Scientist: The target is guanylate kinase from Bacillota, and the binder is a 64-residue minibinder. The surface it covers mixes charged loops with stretches of helix and strand, and a few greasy side chains sit among the charges. The sequences are these.
Target: MHYNFTMIILVGASASGKTATALKLASKFNLSKAVTSTTRQKRIGECDGVDYFFISKEEFLKRKENNEFVETTIYNNNYYGCGINQVADDKIIVLDPNGLHAFLKLKNRHVVSFLILCDEKKRKERMYSRGDKEEKIVERLRNDVNDFDNKKIGKTDFVVDTSNLSIEETADKIYELYIDKIKSN
Starting design: MSNIDPYDERYDLEMALVHVERILSRLEEMLAEAIRNGDKKAAEETLEAYFDKQQDRQDILNML
How does the starting design sit there?

Colleague: In three parts. Its opening loop crosses the target's strands: Asp5 pairs with the target's Arg40 and Arg43, Arg10 with Glu71, Asp12 with Lys18, and Tyr11 lies against Leu95. Helix 1 follows, with Glu14 near the target's Ala15, Thr19 and Arg130, and Leu27 against Ile44 and Gly45. Helix 2 adds Ala49, also against Ile44. All of this, the poses and the effects on binding alike, is a structure prediction model's reasonable guess, not a measurement.

Scientist: The first step joins p.Tyr11Asp in the loop with p.Met30Arg on helix 1. What happens?

Colleague: The double mutant is far less likely to bind, by the model, so the working design stays as it is. Tyr11 hydrogen-bonds to the target's Glu71 and rests against Leu95, while Met30 only grazes Ile44 and Gly45. The mutant has no reliable pose, so its new contacts can't be read. One plausible factor is that Asp11 brings a negative charge near Glu71, but the two mutations aren't separated.

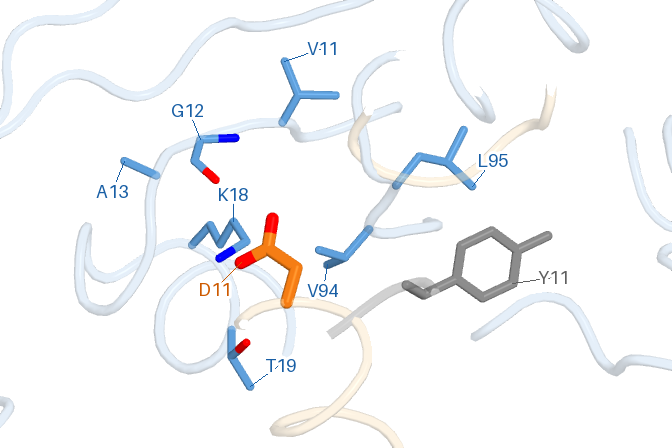
p.Tyr11Asp near the target's Lys18, Thr19, Val94 and Leu95, laid onto the earlier pose; old side chain gray, new one orange, target residues blue. Only one of the repeated predictions is pictured each time, with dashes for its possible hydrogen bonds; the discussion ignores those that don't recur across predictions.

Scientist: Next is a single mutation on helix 1, p.Leu27Gln.

Colleague: By the model, that is far less likely to bind, and Leu27 stays. It sits against the target's Ile44 and Gly45, and with Gln27 the predicted placement is no longer trustworthy. Probably a polar side chain is a poor substitute for a greasy one beside Ile44.

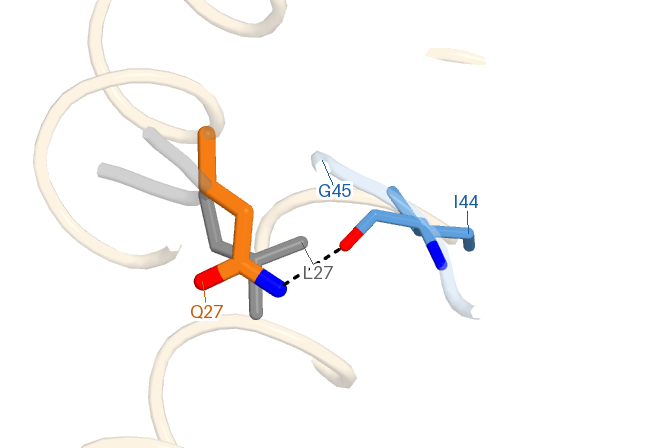
p.Leu27Gln beside the target's Ile44 and Gly45.

Scientist: And p.Ile4Glu, near the start of the loop?

Colleague: Far less likely to bind, the model says; the working design is unchanged. Ile4 makes only light contact with the target's Tyr75, so little visible contact is at stake, and Glu4 comes without a dependable pose. The contacts don't explain so large a drop.

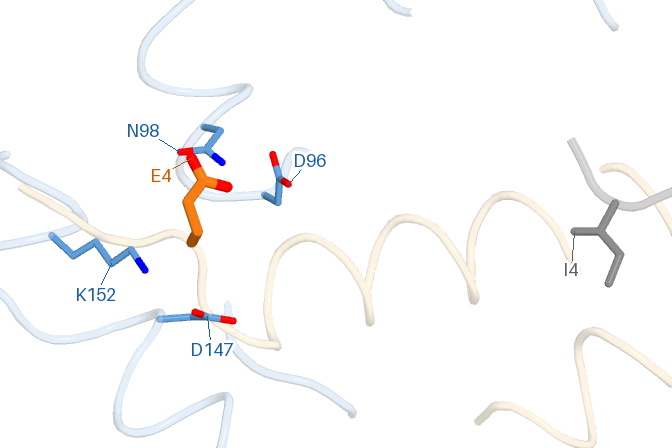
p.Ile4Glu with the target's Asp96, Asn98, Asp147 and Lys152, laid onto the earlier pose.

Scientist: Now p.Arg10Asn in the loop + p.Ala49Ile on helix 2.

Colleague: The model rates the pair far less likely to bind, and neither is kept. Arg10 forms a salt bridge with the target's Glu71, and Ala49 lies against Ile44. Asn10 can't form that salt bridge, and Ile49 is bulkier than Ala49; either might hurt, but the pair is only tried together and its pose is unreliable.

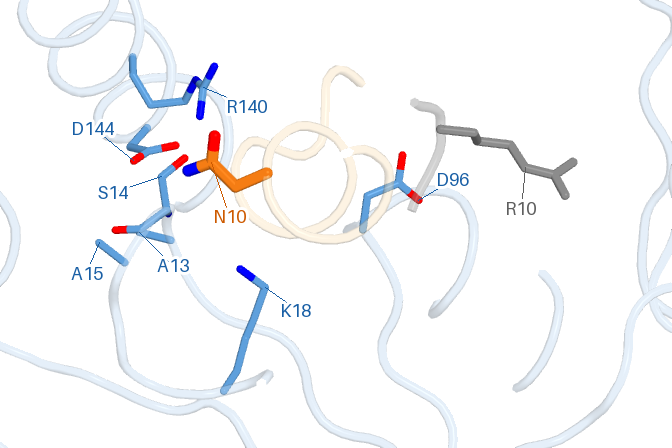
p.Arg10Asn near the target's Ser14, Lys18, Asp96 and Arg140, laid onto the earlier pose.

Scientist: What about two loop mutations, p.Tyr7Met + p.Asp12Val?

Colleague: Again far less likely to bind, by the model, so both original residues remain. Tyr7 rests on the target's Thr36. Asp12 does more: a salt bridge with Lys18, a hydrogen bond to Thr19 and contact with Val94. Val12 can offer neither of the polar interactions, which may contribute, though the share of each mutation is unknown and the new pose is unclear.

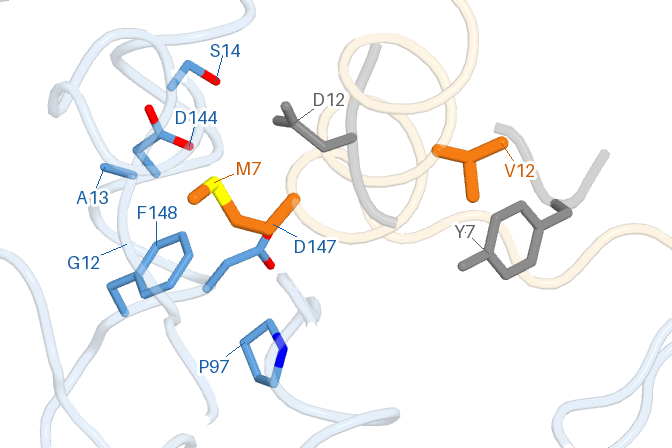
p.Tyr7Met + p.Asp12Val near the target's Ser14, Pro97, Asp144 and Phe148, laid onto the earlier pose.

Scientist: The next step pairs p.Met30Glu on helix 1 with p.Glu45Trp on helix 2.

Colleague: That combination is predicted far less likely to bind, and the working design holds. Both original residues touch the target only lightly, Met30 at Ile44 and Gly45, Glu45 at Ile44. No firm pose emerges for the mutant, and such slight starting contacts don't account for the size of the loss.

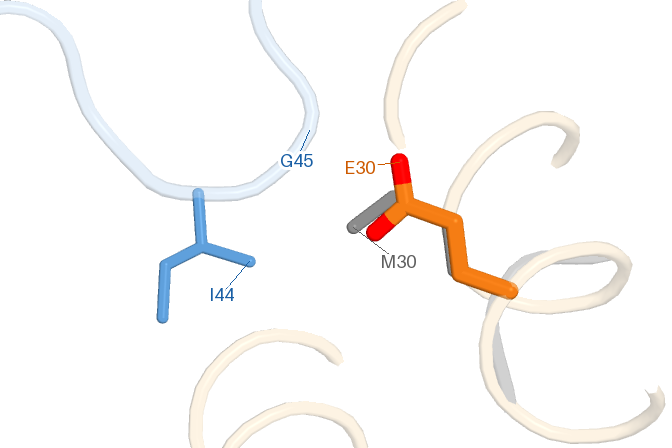
p.Met30Glu near the target's Ile44 and Gly45, laid onto the earlier pose.

Scientist: Then p.Glu14Val, at the start of helix 1, + p.Leu64Met, at the binder's very end.

Colleague: Less likely to bind, by the model, and not carried forward. Glu14's side chain hydrogen-bonds to Ala15's backbone and to Thr19 on the target, and forms a salt bridge with Arg130; Leu64 also leans on Arg130. Val14 can't replace those polar links, a likely part of the loss, but the mutant's pose is uncertain and Leu64 changes too.

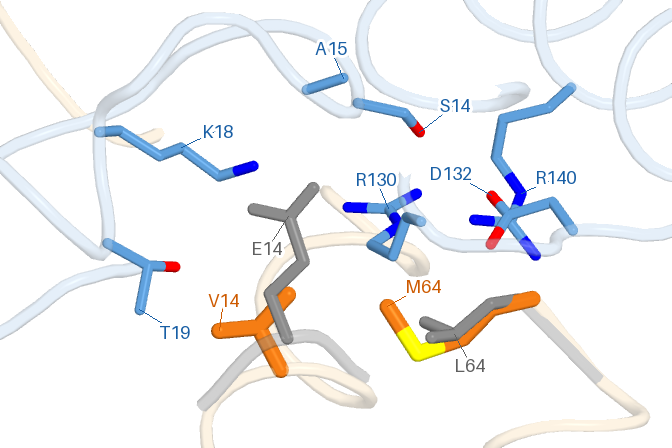
p.Glu14Val + p.Leu64Met near the target's Ala15, Thr19, Arg130 and Arg140, laid onto the earlier pose.

Scientist: How does p.Ile23Asp on helix 1 + p.Ala49Lys on helix 2 do?

Colleague: The model finds it less likely to bind, so the working design stands. Ile23 lightly meets the target's Gly45, Glu46 and Asp51, and Ala49 sits against Ile44. Asp23 would put a negative charge near two acidic residues, which may cause repulsion. Lys49 changes at the same time, and no pose is clear enough to sort them out.

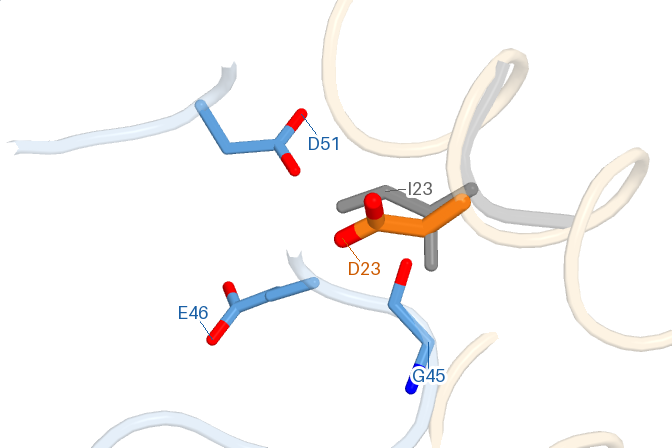
p.Ile23Asp near the target's Gly45, Glu46 and Asp51, laid onto the earlier pose.

Scientist: Back to loop position 11, this time p.Tyr11Met alone.

Colleague: This one is more likely to bind, by the model, and Met11 joins the working design. Tyr11's hydrogen bond to the target's Glu71 disappears, and Met11 makes light contact along Ile93, Val94, Leu95 and Asp96. A greasy side chain suits the nonpolar part of that strand, but the listed contacts look weaker overall, so they don't really explain the gain.

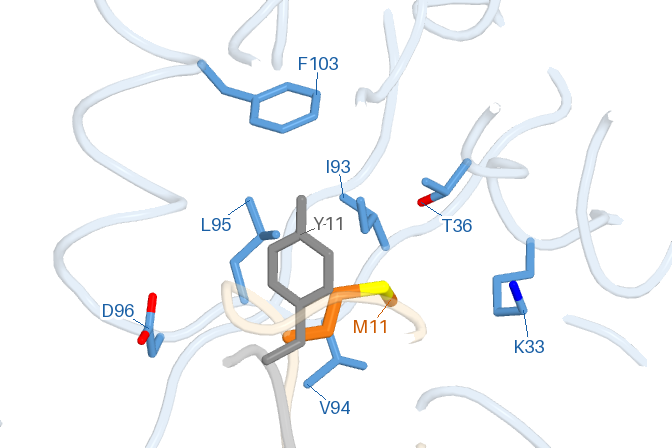
p.Tyr11Met along the target's Ile93, Val94, Leu95 and Asp96.

Scientist: With Met11 in place, the loop takes p.Tyr7Leu + p.Asp8Arg.

Colleague: Far less likely to bind, the model predicts, and neither is kept. Tyr7 now only brushes the target's Thr36 and Tyr52, while Asp8 hydrogen-bonds to Thr36. Arg8 reverses the charge there, a possible cause, but Leu7 arrives with it and the resulting pose can't be trusted.

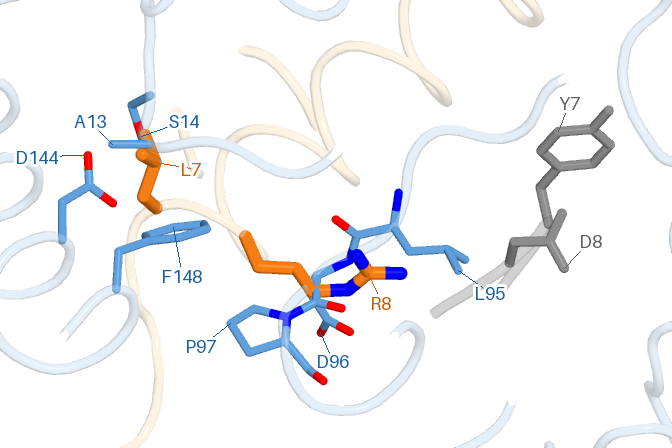
p.Tyr7Leu + p.Asp8Arg near the target's Leu95, Asp96, Pro97 and Phe148, laid onto the earlier pose.

Scientist: The next step has p.Ile4Phe in the loop + p.Lys53Trp on helix 2.

Colleague: Together they are more likely to bind, by the model, and both enter the working design. Lys53 sits close to the target's Arg43, positive beside positive. Trp53 instead lies against Arg43 and Glu46 and hydrogen-bonds to Ile44's backbone. Phe4 touches Tyr75 lightly, without the backbone hydrogen bond Ile4 makes. Removing the like charge probably helps, though the pair isn't split. Asp5 also loses its salt bridge with Arg43, and Asp12 its contact with Val94.

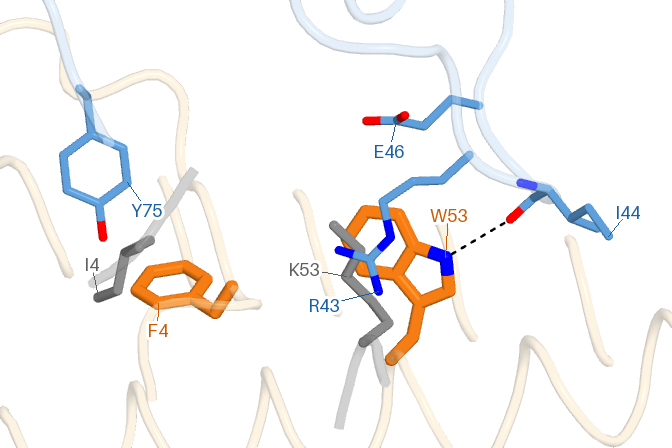
p.Ile4Phe + p.Lys53Trp with the target's Arg43, Ile44, Glu46 and Tyr75.

Scientist: On helix 1, what do p.Glu14Asp + p.Arg26Gln do?

Colleague: They leave the design less likely to bind, by the model, so Glu14 and Arg26 stay. Asp14 keeps the hydrogen bond to Ala15's backbone and the salt bridges with the target's Lys18 and Arg130, but loses contact with Thr19. Gln26 loses both the hydrogen bond to Gly45's backbone and the salt bridge with Asp51, though the binder's Arg22 picks up Asp51. Gln26 being uncharged may matter, as may the shorter Asp14.

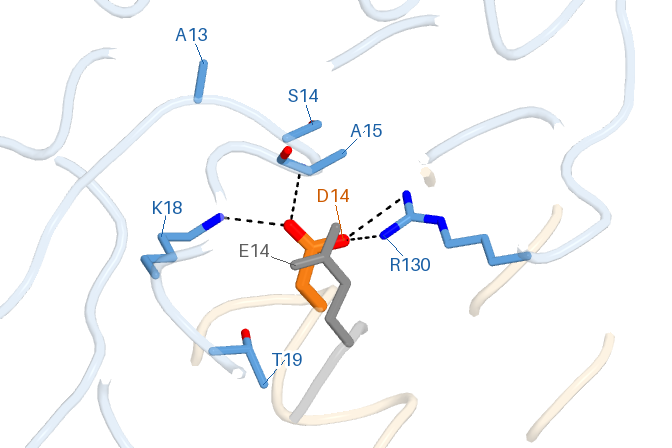
p.Glu14Asp with the target's Ala15, Lys18, Thr19 and Arg130.

Scientist: And p.His19Met on helix 1 + p.Asn62Asp on helix 2?

Colleague: The model calls this more likely to bind, and both are carried forward. His19 rests on the target's Asp51; Met19 reaches Lys33 as well, and neighbouring Ile23 settles against Asp51. Position 62 only grazes Lys136 before and after. The wider contact of Met19 is a reasonable explanation, but Asp62 can't be ruled out.

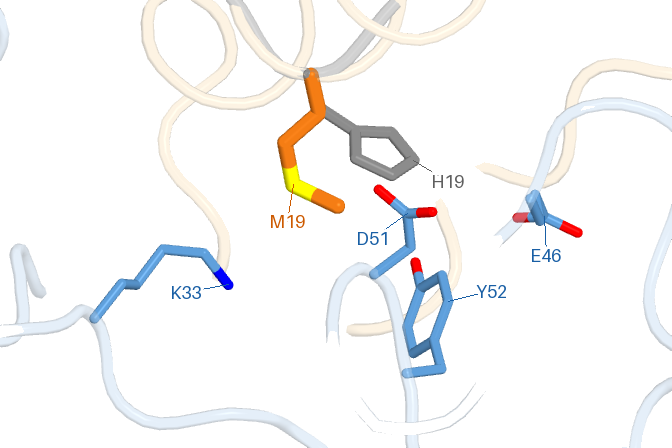
p.His19Met with the target's Lys33, Glu46, Asp51 and Tyr52.

Scientist: Position 4 returns, as p.Phe4Leu.

Colleague: About as likely to bind, by the model, so Phe4 remains. Phe4 has no steady contact with the target at this stage, whereas Leu4 makes a backbone hydrogen bond to Tyr75. That extra bond brings no predicted benefit; perhaps this spot simply accepts either greasy residue.

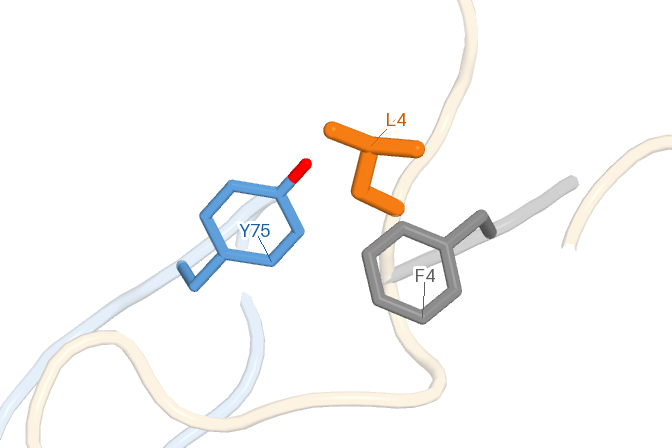
p.Phe4Leu near the target's Tyr75, with the old binder laid onto the new pose.

Scientist: What does p.Tyr7His do in the loop?

Colleague: It makes next to no difference to predicted binding, and Tyr7 is retained. Tyr7 lies against the target's Tyr52, while His7 lies against Tyr75, and Asp5 loses its contact with Arg40. One aromatic ring may be standing in for another, with a different tyrosine as partner.

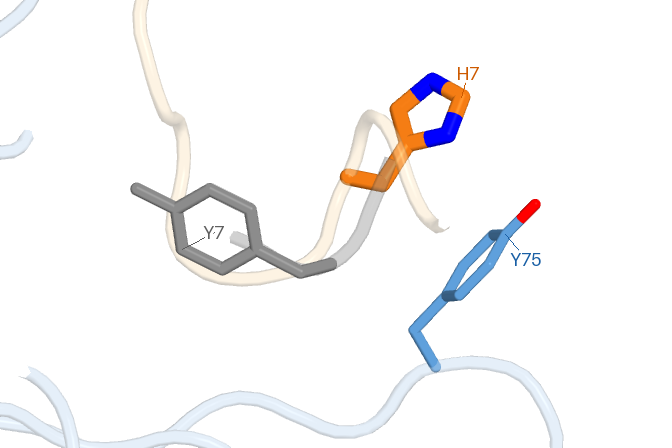
p.Tyr7His near the target's Tyr75, with the old binder laid onto the new pose.

Scientist: Then p.Asp12Asn in the loop + p.Leu64Asn at the end of the chain.

Colleague: The pair is neither more nor less likely to bind, by the model, to any clear degree, and the working design is kept. Asn12 gives up the salt bridge with the target's Lys18 but keeps the hydrogen bond to Thr19 and contact with Val94, which may be why the change is tolerated. Asn64 loses a backbone hydrogen bond to Arg140. Elsewhere, Asn3 gains contact with Arg43 and Glu14 a hydrogen bond to Thr19, while Arg10 loses contact with Glu71 and Gly99.

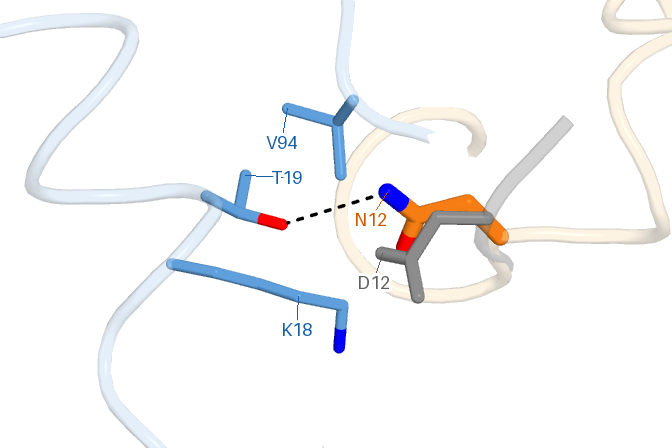
p.Asp12Asn with the target's Lys18, Thr19 and Val94.

Scientist: Arg10 comes up again, now alone, as p.Arg10Phe.

Colleague: Predicted binding is about the same, so Arg10 stays. The salt bridge with the target's Glu71 goes, yet Phe10 still rests against Glu71, Asn98 and Gly99, and Asp5 gains contact with Tyr80. The preserved contact probably offsets the lost charge pairing.

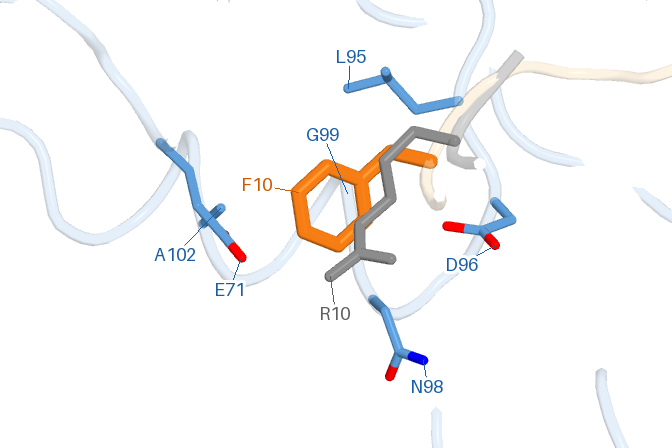
p.Arg10Phe with the target's Glu71, Asn98 and Gly99.

Scientist: And p.Glu9Ile in the loop + p.Ala49Thr on helix 2?

Colleague: Less likely to bind, by the model, and neither is adopted. Glu9 lightly touches the target's Thr73 and Asp96, and Ile9 has no steady contact. Thr49 still rests on Ile44, while Asp5 trades Arg40 for Tyr80. These small shifts don't clearly explain the loss or say which mutation causes it.

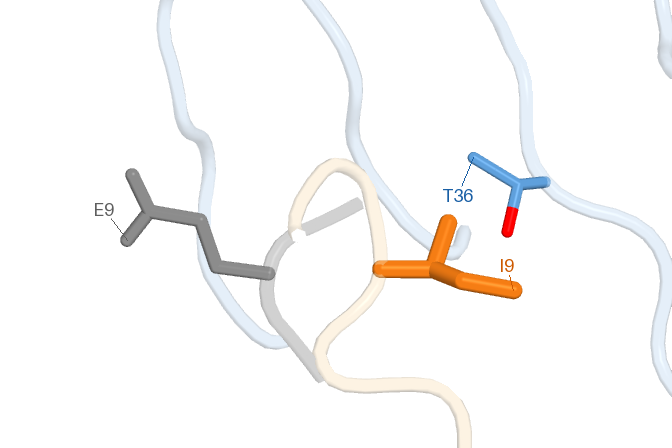
p.Glu9Ile near the target's Thr36, with the old binder laid onto the new pose.

Scientist: Which design comes out ahead overall?

Colleague: The one carrying p.Ile4Phe + p.Tyr11Met + p.His19Met + p.Lys53Trp + p.Asn62Asp. It is far more likely to bind than the starting design, by the model, and its predicted pose is confident.
Final design: MSNFDPYDERMDLEMALVMVERILSRLEEMLAEAIRNGDKKAAEETLEAYFDWQQDRQDILDML

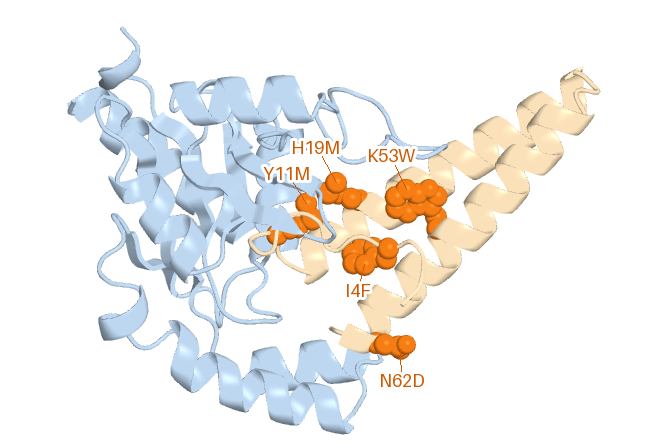
The whole final complex, target pale blue and binder pale orange, with the side chains that differ from the start as orange spheres.

Scientist: So what does this target want from a binder?

Colleague: The predictions favor a greasy residue at 27, against the target's Ile44 and Gly45; Gln fails there on its own. Position 11 favors Met over Tyr, and position 4 accepts Phe or Leu but not Glu. Near Arg43, Trp53 looks better than Lys, and Met19 suits the stretch by Lys33 and Asp51, though each arrives with a partner mutation.

Among the polar contacts, Glu14 and Arg26 look worth keeping, with the same doubt, since every change there comes in a pair. Charge matters less at two places: Phe can replace Arg10, and Asn12 is tolerated if Thr19 keeps its hydrogen bond. Position 7 accepts Tyr or His; Met and Leu appear only in failing pairs. Ala49 is best left small, since Ile, Lys and Thr all sit in losing pairs. Above all, avoid putting acidic side chains near Glu71, Glu46 or Asp51 without a basic partner in reach, a caution that rests on paired mutations and general chemistry.